Mutating a nanobody against a Dyadobacter alkalitolerans response regulator

The target was a response regulator from Dyadobacter alkalitolerans, possibly a single domain of it.

Target sequence: MFIKTLLKMHILIAEDDQDDQEIIKLALDRLDVNISLKMVENGQQALDYLSLLADDQLPCMAILDMNMPVMNGLQTLELMNAQQRCKQIPKVIFSTSDSADYKAKSLDHGAVDYVVKPLSLKEFVVCLDKMIDYCRGK

Starting nanobody, numbered sequentially along the chain: QVQLQESGGGLVQAGGSLRLSCAVSGITFSDAALYWYRQAPGKQRELVAIIDDLGRPNYADSAKGRFTISRDNTKNTVYLQMDNLKPEDTAVYYCNAMINTRDYWGQGTQVTVSS

All structures and binding outcomes here were computed, and none was measured in an experiment.

Round 1 tried D103E in the binder's CDR3, where D103 formed a salt bridge with the target's K25. My read on D103E was a large predicted loss in affinity, so the starting design remained the incumbent. The glutamate paired with target K38 instead, and the neighbouring bridge from binder R102 to target E22 disappeared. The charge was unchanged, which suggested that the extra methylene had redirected the acid and disturbed the loop.

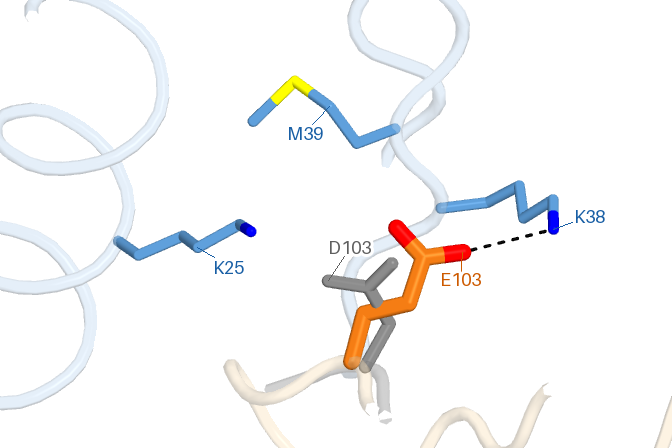
D103E near target K25, K38 and M39, with the old side chain in gray, the new one in orange and target residues in blue. These views use one predicted model apiece and draw its polar contacts as dashes; a bond that most other predictions lack is treated as absent in the text.

Round 2 tried R56A/T101I. In CDR2, R56 made a salt bridge with target D56, while T101 in CDR3 lay against the target's L28 and D29 and hydrogen-bonded to the latter. The variant's affinity was estimated to be far lower than the incumbent's. It could not be placed reliably on the target. Both mutations removed a polar group that had engaged an aspartate, so either could have been responsible.

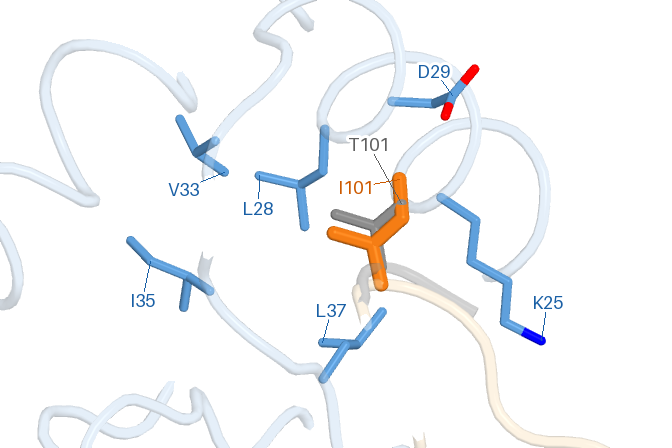
T101I with target K25, L28, D29, V33, I35 and L37.

Round 3 tried N96D in CDR3, where the asparagine hydrogen-bonded to target K38. The prediction was that N96D would make the binder less potent at binding. The aspartate did form a salt bridge with K38, so the contacts did not explain the loss. Possibly the bridge failed to repay the cost of stripping water from a charged group.

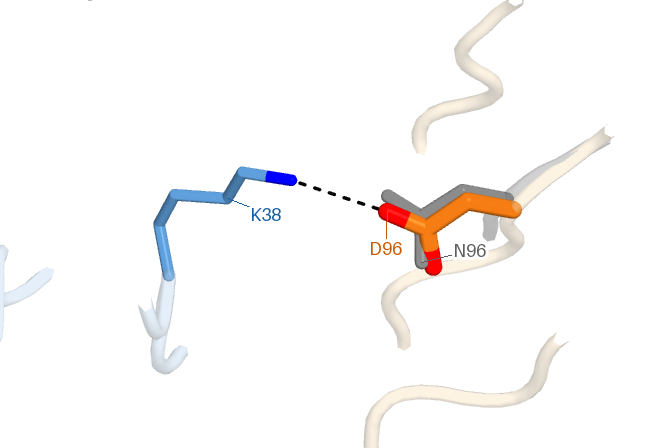
N96D beside target K38.

Round 4 tried D52Y/R102K. The binder's D52, in CDR2, rested against target L7, and R102 in CDR3 was paired with target E22. This mutant was classified as strongly affinity-reducing in the prediction. No dependable binding geometry emerged. Tyrosine added considerable bulk and lysine offered fewer hydrogen-bonding groups than arginine, but this round could not separate the effects.

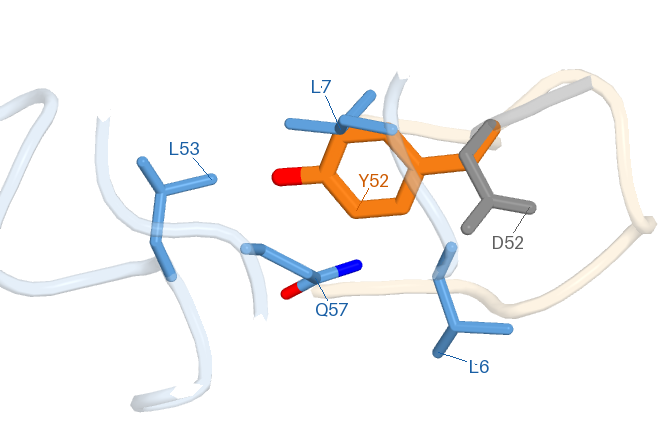
D52Y laid onto the incumbent's pose, with target L6, L7, L53 and Q57.

Round 5 tried Y35T/D52F. Y35, in CDR1, touched the target's K38 and Y49 and hydrogen-bonded to Y49, while binder D52 met target L7. I read the prediction as a steep drop in affinity. The variant's position on the target was uncertain. Threonine was probably too short to replace the tyrosine's contacts, and a ring at 52 may also have fitted poorly.

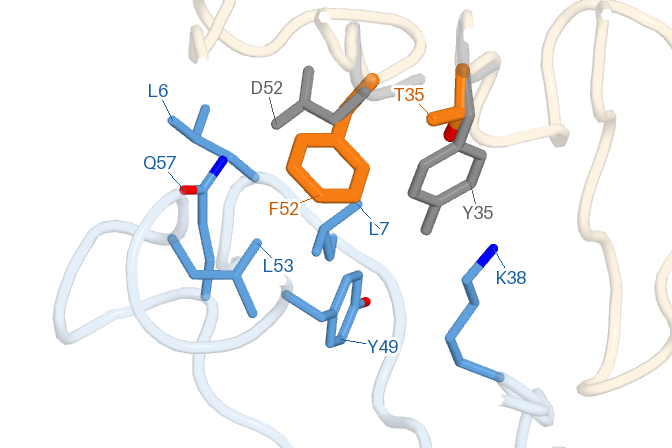
Y35T/D52F overlaid on the incumbent's pose, with target L6, L7, K38, Y49, L53 and Q57.

Round 6 tried I50M/D52M, both in CDR2. I50 sat against Y49 and L52 on a target helix, with D52 next to target L7. Estimated affinity fell well below the incumbent's. Again there was no trustworthy complex to inspect. Even a flexible hydrophobic residue might not have suited position 52, although losing the branched isoleucine could equally have done the damage.

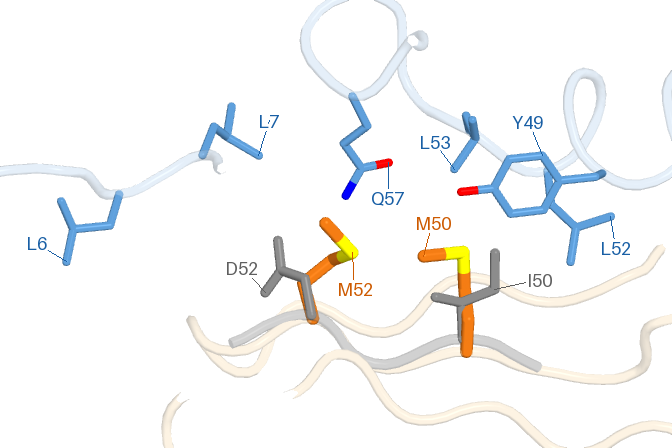
I50M/D52M among target L6, L7, Y49, L52, L53 and Q57.

Round 7 tried L54V/D103E. L54, in CDR2, only grazed target T5, and D103 held its bridge to target K25. The pair was predicted to leave the binder less potent than the incumbent. V54 still only brushed T5, and binder T101 gained contact with target L37. As in round 1, E103 turned to K38 and R102 lost E22, which implicated the longer acid. The loss was milder than with D103E alone, for no clear structural reason.

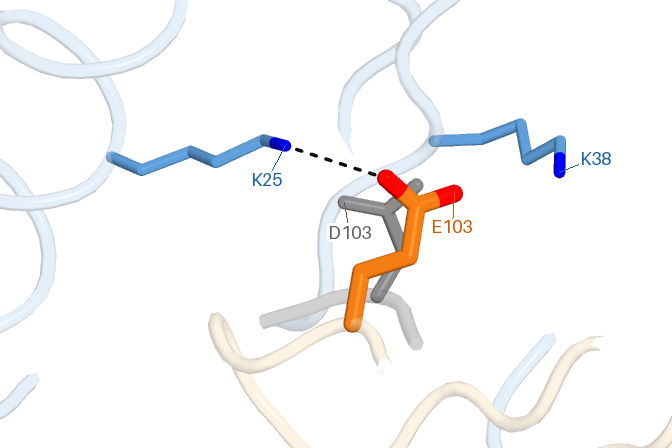
D103E from the L54V/D103E variant, with target K25 and K38.

Round 8 tried D52Y alone, replacing the aspartate that adjoined target L7. The computed classification was strongly affinity-reducing. No reliable pose was found, and the tyrosine was evidently enough to cause this without R102K. Every variant with a larger, uncharged residue at 52 had fared badly, suggesting that the site needed the aspartate's small size, its charge or both.

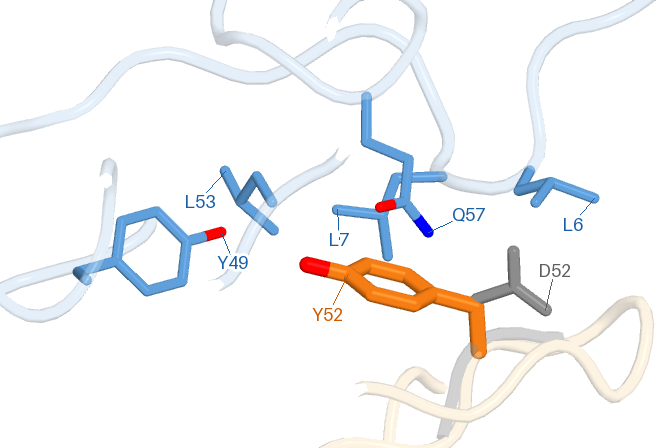
D52Y superimposed on the incumbent's pose, with target L6, L7, Y49, L53 and Q57.

Round 9 tried T101E, at the threonine that touched target L28 and hydrogen-bonded to target D29. My read was a large loss in predicted affinity. The binding mode was left unresolved. In the original pose, glutamate would have brought a negative charge close to both a leucine and an aspartate, probably a poor match for either.

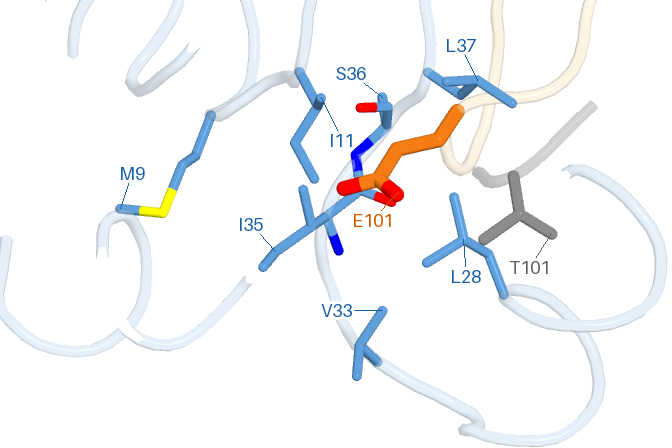
T101E laid onto the incumbent's pose, with target residues including L28, V33, I35 and L37.

Round 10 tried L54P/N96S. L54 had marginal contact with target T5, and N96 hydrogen-bonded to target K38. The variant's affinity was estimated to be lower than the incumbent's. P54 settled against target I3, but S96 had no persistent partner, and framework A60 lost contact with target L52. Serine may have been too short to reach K38, or proline may have shifted CDR2.

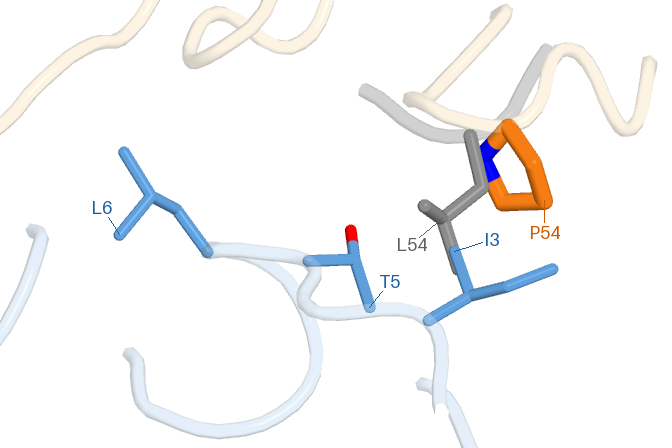
L54P with target I3, T5 and L6.

Round 11 tried N58T/D103Y. In CDR2, N58 touched target L52 and hydrogen-bonded to its backbone and to target Q57, while D103 paired with target K25. These mutations were expected to make the binder much less potent. The complex could not be modelled with confidence. Losing the amide's hydrogen bonds and losing the salt bridge were both plausible causes.

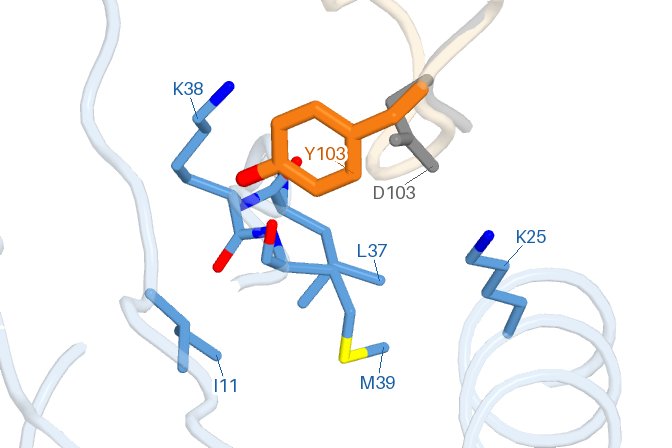
D103Y overlaid on the incumbent's pose, with target I11, K25, L37, K38 and M39.

Round 12 tried M98G in CDR3. The methionine lay across target H10 and the strand residues S36, L37 and K38. The prediction classified M98G as affinity-enhancing, and it became the incumbent. G98 had no steady target contact, and binder Y35 no longer lay against target Y49, but binder N100 gained a hydrogen bond to target K8. Methionine may have been an awkward fit against this largely polar patch, so that removing it let the loop settle.

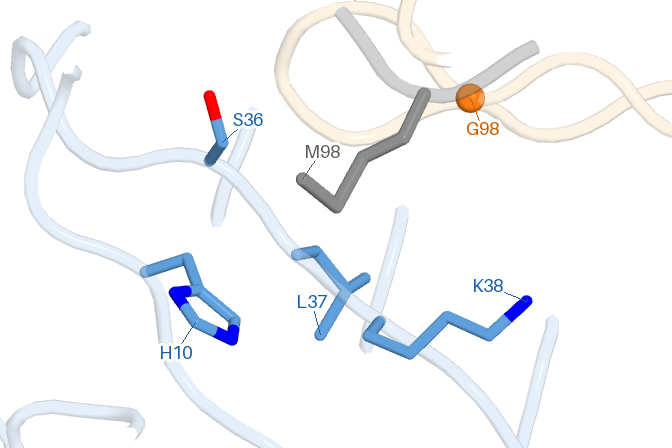
M98G with target H10, S36, L37 and K38.

Round 13 tried A33T/N100G on the M98G incumbent. A33, in CDR1, had no lasting target contact. N100, in CDR3, hydrogen-bonded to target K8 and made a backbone-to-backbone hydrogen bond with target L37. I read this one as a predicted gain in affinity, and both mutations were carried forward. T33 remained out of steady contact, G100 kept the backbone bond but lost K8, and framework R45 gained a salt bridge with target E41. Glycine may have eased the loop's approach to the strand, though its contribution could not be separated from that of A33T.

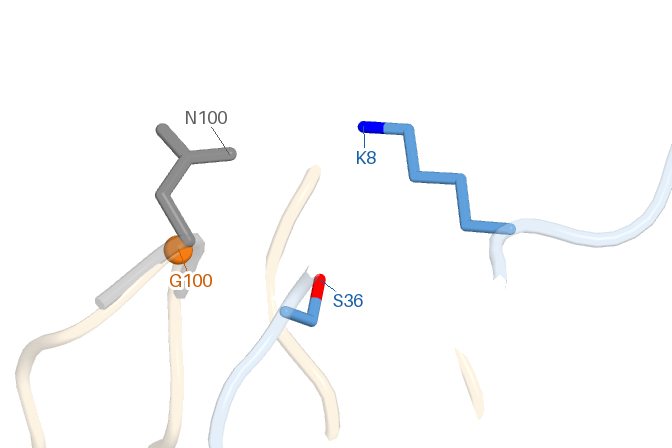
N100G with target K8 and S36.

Round 14 tried I50L/R56G on the A33T/M98G/N100G incumbent. I50 touched target Y49 and L52, and R56 bridged to target D56 while lying along target Q57. The variant's estimated affinity was below the incumbent's, so it was dropped. L50 kept L52 but lost Y49, and G56 made no steady contact. Framework Q44 picked up target V70, which apparently did not compensate for the weakened hold on the helical patch.

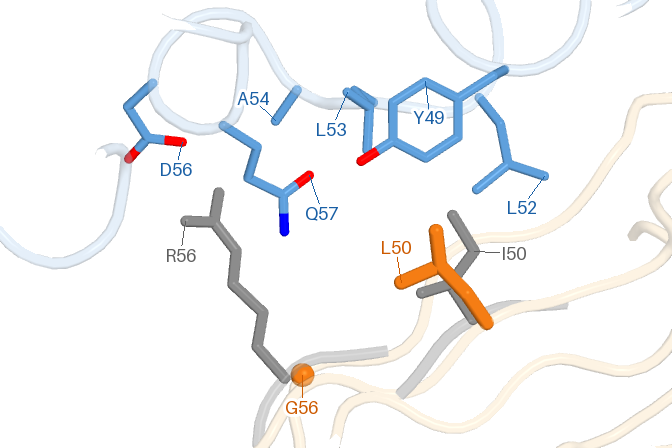
I50L/R56G with target Y49, L52, L53, A54, D56 and Q57.

Round 15 tried R56P/T101S. R56 engaged target D56 and Q57, while T101 now touched target L28 and L37 and hydrogen-bonded to target D29. The pair was predicted to render the binder far less potent than the incumbent. P56 only skimmed target I3 and K4, and S101 kept D29 and L37 but lost L28. Binder T33 and D52 gained contacts with target L7 and L6, respectively. The missing salt bridge, a proline-constrained CDR2 and the loss of threonine's methyl group could all have contributed.

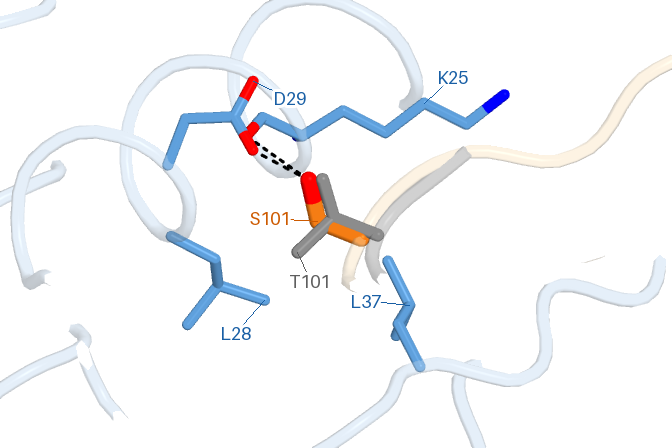
T101S with target K25, L28, D29 and L37.

Round 16 tried D53N/G98Q. Neither D53 in CDR2 nor G98 in CDR3 had a steady contact with the target. The mutant's computed classification was affinity-enhancing, and it replaced the incumbent. N53 still had no regular partner, but Q98 hydrogen-bonded to target S36 and the backbone of target L37, and lay against L37. Binder A60 regained target L52, and T101 reached target I35. Glutamine is close to methionine in length, so the earlier difficulty at 98 was probably chemistry more than size, since an amide can bond to a strand edge. Removing the charge at 53 may also have helped.

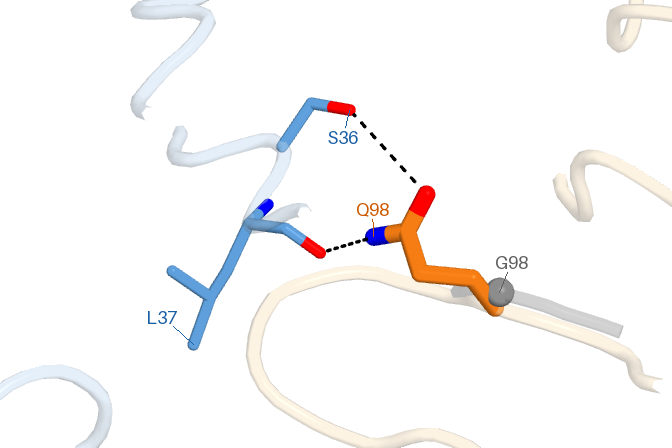
G98Q with target S36 and L37.

The best design overall was that of round 16, carrying A33T/D53N/M98Q/N100G. It was predicted to bind far better than the start, with a confidently modelled interface.

Final sequence: QVQLQESGGGLVQAGGSLRLSCAVSGITFSDATLYWYRQAPGKQRELVAIIDNLGRPNYADSAKGRFTISRDNTKNTVYLQMDNLKPEDTAVYYCNAQIGTRDYWGQGTQVTVSS

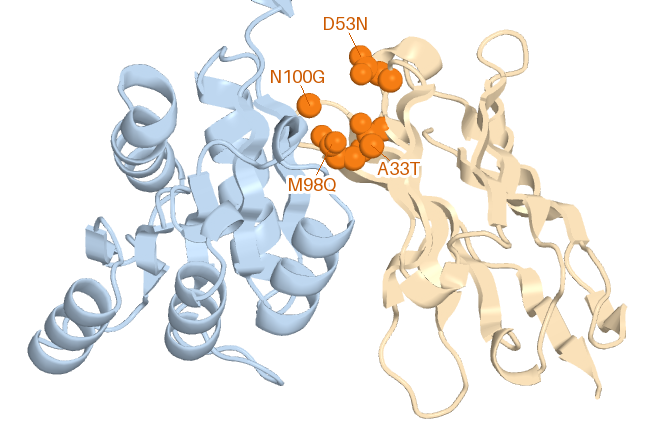
The final complex, with the target in pale blue, the binder in pale orange and side chains that differ from the start as orange spheres.

On the target's I35 to K38 strand, the predictions favored polar and backbone pairing from CDR3: glutamine at 98, glycine at 100 with its backbone bonded to L37, and the compact T101 against target L28, I35 and L37. Binder Y35 and Y37 met target K38. Beside the strand, they favored the short acid D103 for target K25, and the design retained R102, which ended up paired with target D29 instead of E22. On the patch around target Y49 and L52, the favored design kept hydrophobic L47, I50 and A60, with the amide of N58 bonding to the L52 backbone and Q57, and the long, positive R56 reaching target D56.

The predictions argued against tyrosine at 52, glutamate at 101 or 103, aspartate at 96 and a return to methionine at 98. Other bulky residues at 52 and replacements at 35, 50, 56, 58 and 102 also fared poorly, but were tested only in pairs. Neither an added salt bridge nor a longer list of contacts was enough in itself to improve predicted binding.